# Editing a nanobody against a DUF1902 protein

The target is a DUF1902 domain-containing protein from Chromobacterium.

Target sequence: MKPFSVHAVRDAEAGVWVASSKDVRGLVAEASTREELVAKLKVRIPELLELNDQPLPEGEIRFRLKWEEVSTEVICD

Starting nanobody, numbered sequentially along the chain: QVQLQESGGGLVQAGGSLRLSCAASGRTSSINTMGWFRQAPGKEREFVAAIGIIDGSTKYVDSVKGRFTISRDNSKNTVYLEMNSLKPEDTAVYYCGAATEVLLPPGLASLYDYWGQGTQVTVSS

Folding the sequences together gives this model.
């Protein structure tokens, strides 16, 4: 079982983190703080997986967050 | 690579209190979940409590609700387990675990990527 990949990109002008995922069809979420964003994802991801009839491994949901900021400095993961 | 170091275990009488600490070092920015598990001799490792490192959310096994509190200090990369009203059945080796993923639910030991060496808690009657 692979964890779902979620990318959270900072939009500094709007003051939010914007999350998306290729693994969770239709996932778009935003929040002003990382804490708020994670809380939303914990609600939104199970809802979307159910609505999309996506396979769930025995009721376990695992997702990995990648936090990215746009800057003039290149930061490699 | 993340290293976890538990402390705070010991011998205590029933009704007493202990505070366990778990300090994380290394590449700690990748950690999203930390939790406490315990293992008595001859038994499987049992979930006790977990905390989301980013959102601060907590989960407890029913047998410790109201008696144990998990908390975090992100500036020290440390998670604590405050254990009150201890009972003999709480006797176990307590392990700190960390996962790079957000886990829903957070109670499956097999999903944790890093483990400490454990600290003994003994509750005498």
């Amino acid at each position: 079982m692979k964890p779902f990949s979620v990318h959270a990109v900072r939009d500094a002008e709007a003051g939010v983190w914007v999350a998306s995922s290729k693994d969770v069809r239709g996932l778009v979420a935003e929040a002003s703080t990382r804490e708020e964003l994670v809380a939303k994802l914990k609600v939104r991801i199970p809802e979307l997986l159910e609505l999309n009839d996506q396979p769930l491994p025995e009721g376990e949901i695992r997702f990995r967050l990648k936090w990215e900021e746009v800057s003039t400095e290149v930061i490699c993961d | 690579q993340v290293q976890l170091q538990e402390s705070g275990g010991g011998l205590v009488q029933a009704g007493g209190s202990l505070r366990l600490s778990c300090a994380a070092s290394g590449r700690t920015s990748s950690i999203n979940t930390m939790g406490w598990f315990r293992q008595a001799p001859g038994k499987e490792r049992e979930f006790v409590a977990a905390i989301g490192i980013i959102d601060g959310s907590t989960k407890y096994v029913d047998s410790v609700k109201g008696r144990f509190t998990i908390s975090r200090d992100n500036s020290k990369n440390t998670v604590y387990l405050e254990m009150n009203s201890l009972k003999p059945e709480d006797t176990a080796v307590y392990y700190c675990g960390a996962a790079t993923e957000v886990l829903l639910p957070p109670g499956l030991a097999s999903l944790y990527d890093y483990w400490g060496q454990g600290t003994q808690v003994t509750v005498s009657s």

All structures and binding outcomes here are computed predictions, not assay measurements.

## I54F

Problem: What does I54F, in the binder's CDR2, do to predicted binding?

Solution: The predicted effect is strongly negative. I54 rests against target R34, V38 and W67, whereas the phenylalanine variant cannot be placed reliably on the target. The site may suit a branched aliphatic side chain better than a broad, rigid ring. The starting design remains the parent, the best design so far.

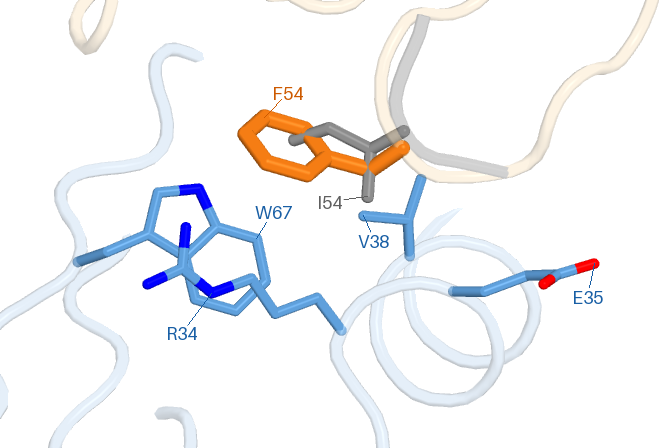
I54F beside target R34, E35, V38 and W67, with the old side chain gray, the new one orange and target residues blue. The close-ups each come from a single predicted structure, whose polar contacts are dashed; only those that persist from model to model count as bonds in the text.

## V102K

Problem: How does the binder fare with V102K in CDR3?

Solution: It underperforms badly in silico. V102 lies against target K42 and F63 and forms a backbone hydrogen bond with F63, a strand residue. With lysine, no dependable binding mode emerges. A long, positive side chain probably fits poorly between an aromatic ring and another lysine, so the parent keeps V102.

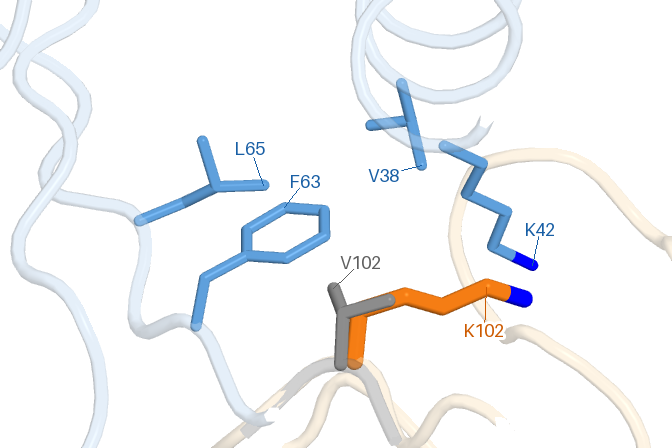
V102K laid onto the parent's pose, with target V38, K42, F63 and L65.

## S29D/S57D

Problem: What follows from S29D/S57D, which puts aspartates in CDR1 and CDR2?

Solution: The modelled interaction gets stronger. Binder S57 hydrogen-bonds to target K42, and D57 turns that link into a salt bridge. Position 29 has no lasting target contact as either residue. Charge pairing with K42 is the likelier explanation, although the edits are not tested apart. Both enter the parent.

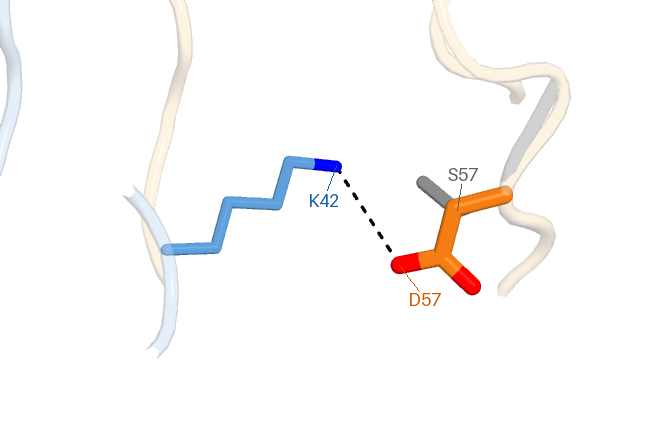
S57D beside target K42.

## T100P

Problem: Does T100P, in CDR3, help or hurt in the model?

Solution: The variant is expected to be a stronger binder. T100 makes no consistent contact, but P100 leans on target R64, and binder L104 also gains contact with target P46. Proline offers a nonpolar surface and restricts the backbone, which may hold the loop in a useful shape. The edit is carried forward.

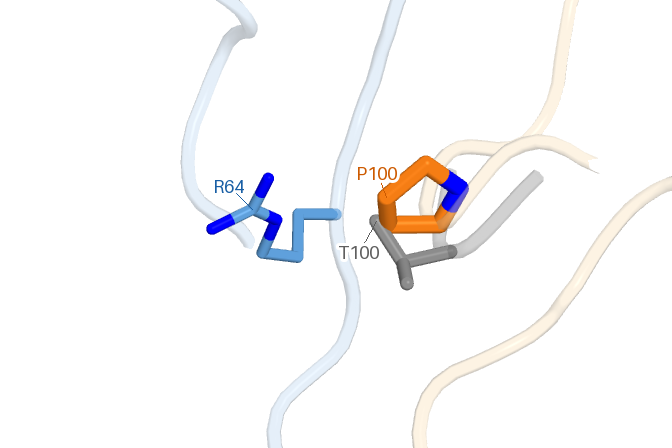
T100P beside target R64.

## V102W/L103V

Problem: How does the CDR3 pair V102W/L103V compare with the parent?

Solution: It falls far behind in silico. In the parent, V102 touches target K42 and F63 and L103 lies along target R62; the variant has no trustworthy pose. Tryptophan may overfill the valine's space, or the shorter V103 may cover R62 poorly. The blame cannot be divided, and neither edit is kept.

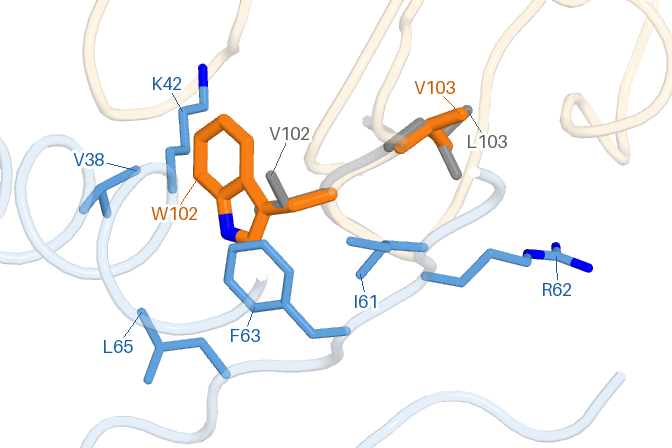
V102W/L103V with target V38, K42, I61, R62, F63 and L65.

## V102D

Problem: What is the predicted effect of V102D in CDR3?

Solution: It is sharply negative. The valine's contacts with target K42 and F63 give way to an uncertain placement of the whole binder. Aspartate could in principle pair with K42, but burying its charge against F63 is probably costly. All the replacements tried here are consistent with a need for a small hydrophobic residue, and V102 stays.

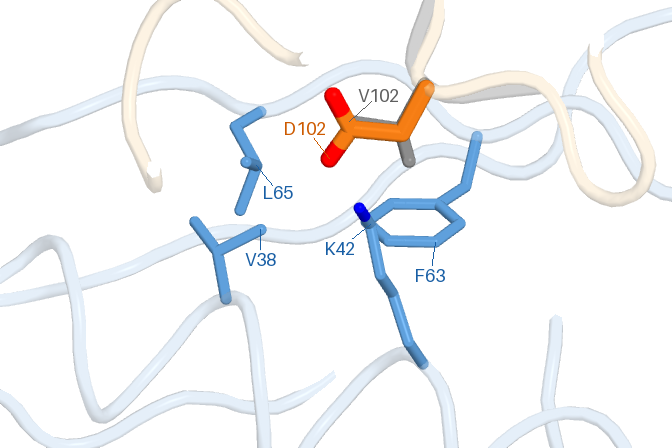
V102D laid onto the parent's pose, with target V38, K42, F63 and L65.

## I54Y/D57S

Problem: Where does I54Y/D57S, both in CDR2, leave the design?

Solution: The modelled interaction gets much weaker. The parent sets I54 against target R34, V38 and W67 and pairs D57 with target K42, while the variant finds no convincing fit. The starting design docks with serine at 57, so suspicion falls on the ring at 54, though the lost charge may contribute. The parent is unchanged.

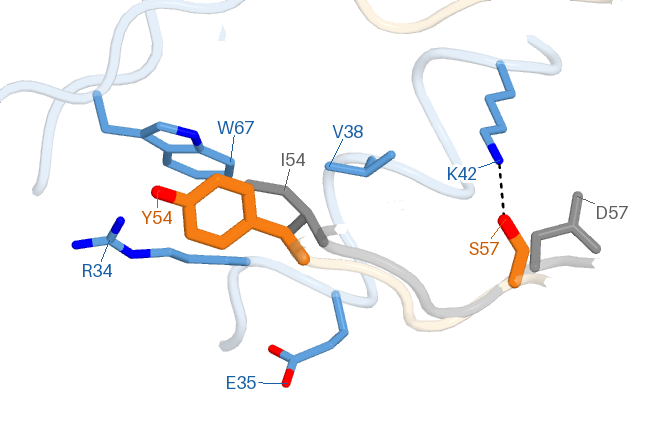
I54Y/D57S with target R34, E35, V38, K42 and W67.

## L104Y

Problem: How does the model respond to L104Y in CDR3?

Solution: The variant is expected to be a much weaker binder. L104 nestles among target K42, P46 and I61, with a backbone hydrogen bond to I61. Y104 instead touches K42 and F63 and bonds to the backbone of target R62, while binder V102 gains contact with target V38. The larger side chain seems to shift the loop along the target strand. Leucine is retained.

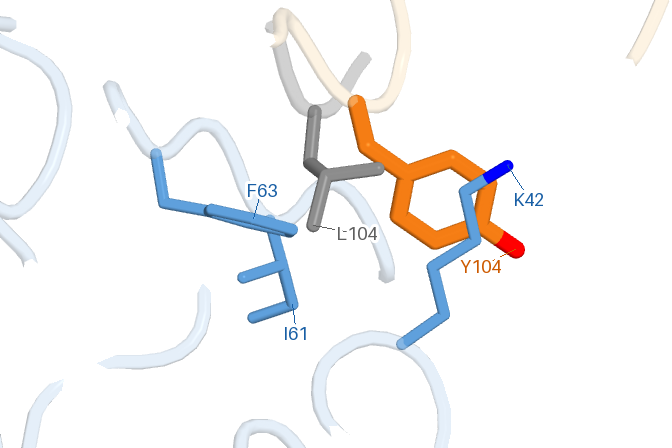
L104Y with target K42, I61 and F63, the parent laid onto the variant's pose.

## D57Y

Problem: What happens when CDR2 carries D57Y?

Solution: The variant underperforms by a wide margin in silico. D57 forms a salt bridge with target K42, but Y57 only grazes that lysine. A bulky, neutral ring appears to be a poor substitute for a short, charged partner, so D57 stays.

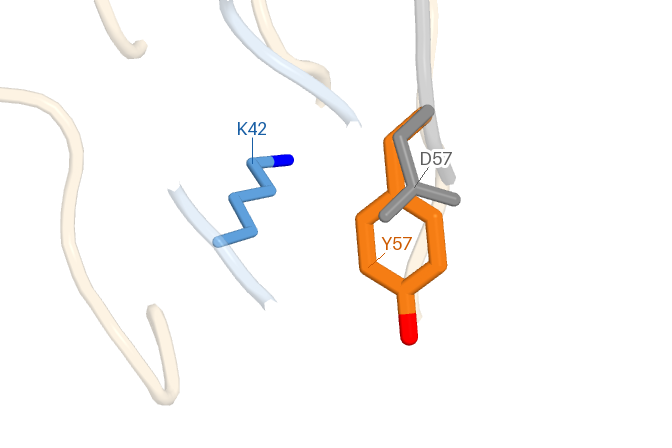
D57Y beside target K42.

## E101W/L104F

Problem: How does E101W/L104F, with its aromatic residues in CDR3, perform?

Solution: The predicted effect is heavily negative. E101 touches target P3, R62, F63 and R64 and forms salt bridges with the arginines, while L104 sits against target K42, P46 and I61. The variant's position on the target is unresolved. Tryptophan cannot replace the charge pairing, but the phenylalanine may also do harm. Both edits are dropped.

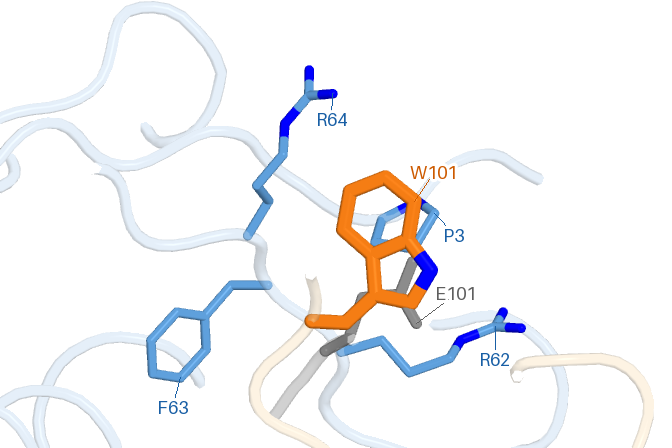
E101W with target P3, R62, F63 and R64.

## P100N/A109E

Problem: Does P100N/A109E, in CDR3, raise or lower predicted binding?

Solution: The modelled interaction gets weaker. P100 rests on target R64, which N100 hardly reaches, and position 109 has no stable target contact before or after. Losing proline's packing and rigidity is a plausible cause, consistent with T100P, but A109E cannot be excluded. The parent stands.

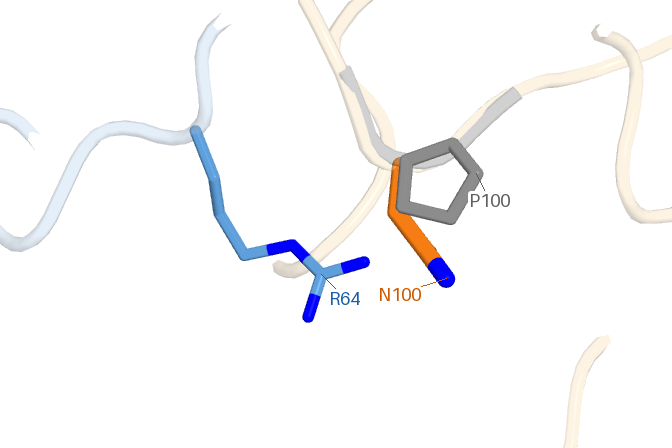
P100N beside target R64.

## L111V

Problem: What does the CDR3 edit L111V do in the model?

Solution: A far weaker binder is expected. In this parent L111 touches target E60, whereas V111 touches target R62. Binder N32 gains a hydrogen bond to the backbone of target L65, but binder E101 loses its salt bridge with R62 and L104 loses contact with target P46. The shorter side chain apparently unsettles other parts of CDR3, and L111 is kept.

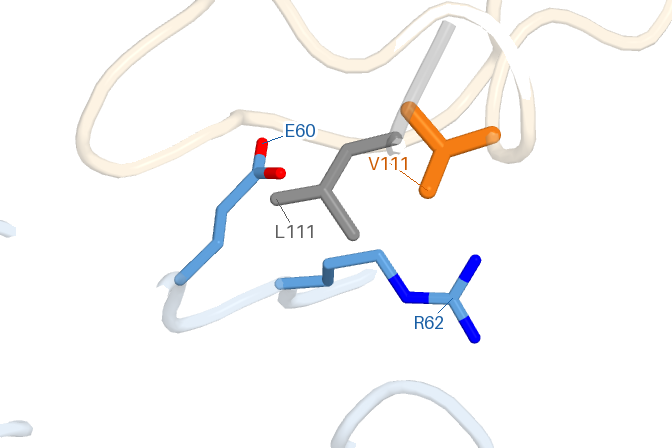
L111V with target E60 and R62.

## L104F

Problem: How does L104F fare on its own?

Solution: It underperforms severely in silico. Like leucine, F104 touches target K42, P46 and I61 and keeps the backbone hydrogen bond with I61, so the contacts do not explain the result. A ring may simply fit this space less comfortably. This edit could account for much of the E101W/L104F result, and it is not adopted.

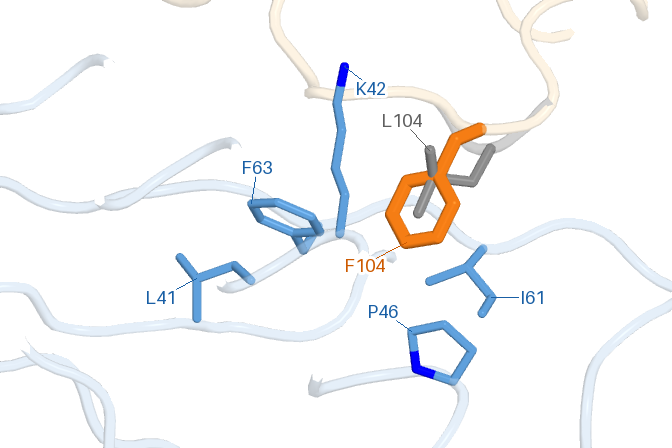
L104F with target L41, K42, P46, I61 and F63.

## D57K

Problem: What comes of D57K in CDR2?

Solution: Its predicted effect is strongly negative. The parent's D57 pairs with target K42, whereas the lysine variant settles into no reliable pose. The edit removes an attraction and probably adds repulsion between like charges. The parent keeps its aspartate.

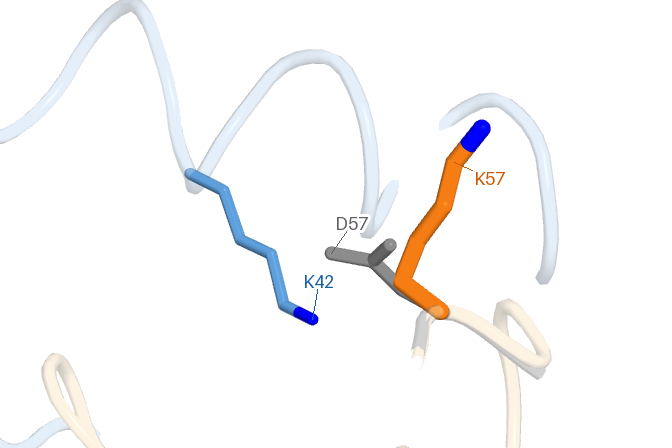
D57K beside target K42.

## L104A

Problem: How does L104A, in CDR3, measure up to the parent?

Solution: The modelled interaction becomes far weaker. L104 fills the space by target K42, P46 and I61, and with alanine the complex is no longer well defined. A methyl group probably leaves too much of that space empty. Since larger rings also fare poorly, the site appears to select for leucine's size and shape, and L104 remains.

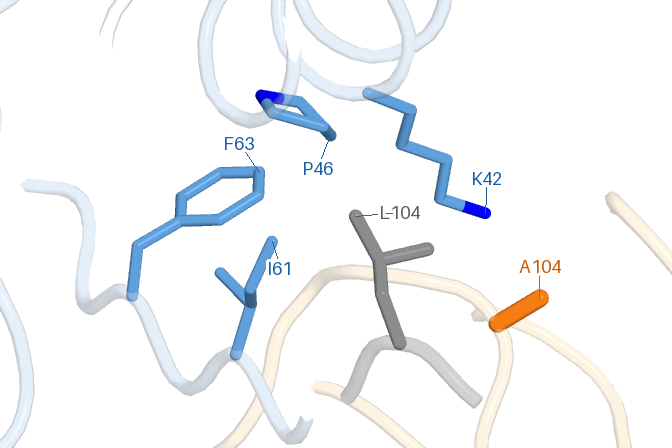
L104A laid onto the parent's pose, with target K42, P46, I61 and F63.

## D57V/L103P

Problem: What is predicted for D57V/L103P, spanning CDR2 and CDR3?

Solution: The variant is expected to bind much more weakly. D57 pairs with target K42 and L103 lies on target R62 in the parent, but the variant cannot be docked with any certainty. Valine removes the charge, and proline may distort the backbone between V102 and L104, which hydrogen-bond to the target strand. Either could be responsible, and neither is kept.

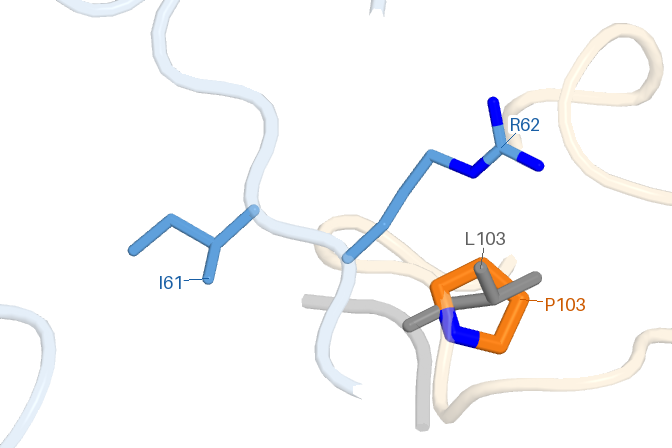
L103P laid onto the parent's pose, with target I61 and R62.

## P105A

Problem: Which way does P105A, in CDR3, move the prediction?

Solution: The variant outperforms the parent in silico. P105 only brushes target G59, while A105 sits against target E58. Binder V102 gains contact with target V38 and binder L104 with target E58 and F63, although binder L108 leaves target E60. Removing proline's constraint may let the loop settle more closely. This variant becomes the parent.

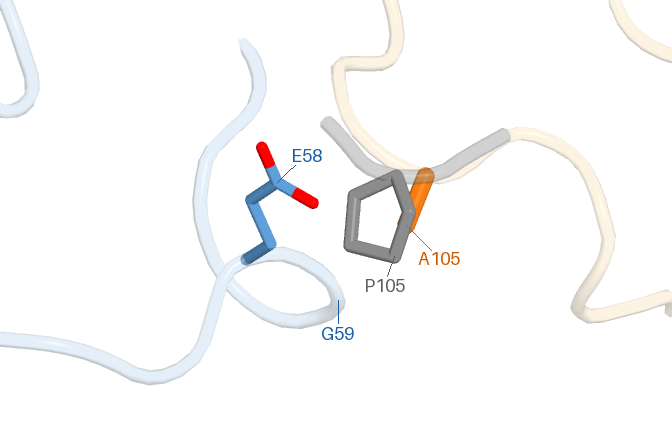
P105A with target E58 and G59.

## N32I/A109E

Problem: How does N32I/A109E, in CDR1 and CDR3, turn out?

Solution: The modelled interaction weakens greatly. In the parent, N32 just skims target L65 and A109 has no regular target contact, yet the variant lacks a credible pose. Such sparse contacts do not explain the loss. Either edit might disturb the binder's own loops, and both are discarded.

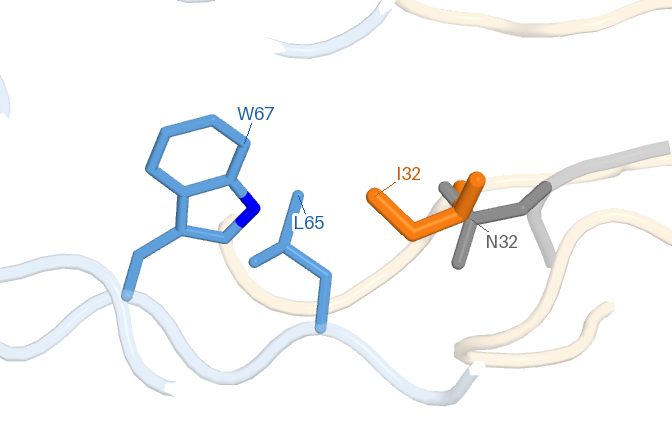
N32I with target L65 and W67.

## D55E/G107E

Problem: What does D55E/G107E, in CDR2 and CDR3, change in the prediction?

Solution: The predicted effect is positive. D55 touches target E35 and V38 and forms a salt bridge with target K42. E55 keeps the bridge and the V38 contact, and lies against K42 instead of E35. Position 107 has no persistent target contact either way, and binder L104 gives up its contacts with target E58 and F63. The longer acid may reach K42 while avoiding the like-charged E35, but G107E could also contribute. Both edits are kept.

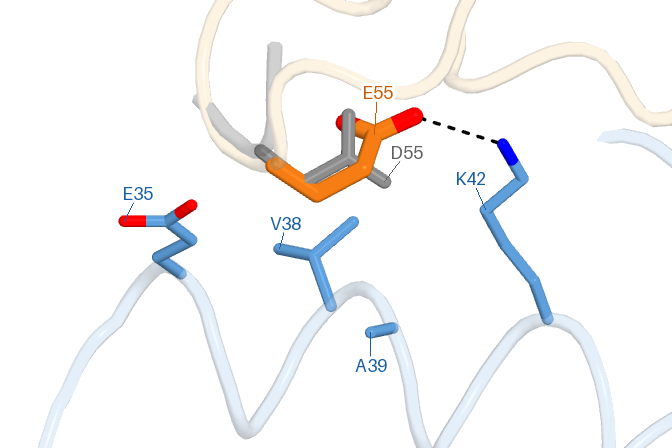
D55E with target E35, V38, A39 and K42.

## What the predictions favor

The best design overall carries S29D/D55E/S57D/T100P/P105A/G107E. It has a confidently modelled interface and is expected to be a much stronger binder than the starting nanobody.

Final sequence: QVQLQESGGGLVQAGGSLRLSCAASGRTDSINTMGWFRQAPGKEREFVAAIGIIEGDTKYVDSVKGRFTISRDNSKNTVYLEMNSLKPEDTAVYYCGAAPEVLLAPELASLYDYWGQGTQVTVSS

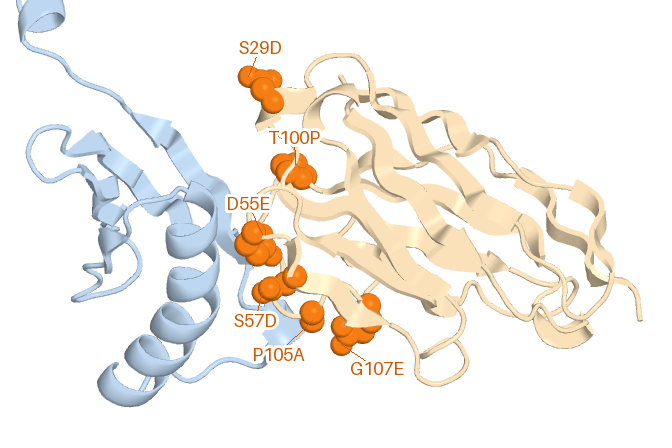
The final complex, with the target pale blue, the binder pale orange and side chains that differ from the start as orange spheres.

The predictions favor acidic residues facing the target's positive charges. Binder E55 and D57 pair with K42 on a target helix, and binder E101 pairs with R62 and R64 on a target strand. Position 57 does poorly with a positive charge or a bulky ring.

They also favor aliphatic side chains of closely matched size. Binder I54 sits against target R34, V38 and W67, binder V102 against target V38, K42 and F63, and binder L104 against target K42, P46 and I61. V102 and L104 also hydrogen-bond through their backbones to target F63 and I61. Binder L103 and L111 cover target R62. Within CDR3, proline is preferred at 100, beside target R64, and alanine at 105, beside target E58.

In these models, the changes to avoid are aromatic rings at binder positions 54 and 104, charge at 102, and shorter side chains at 104 and 111.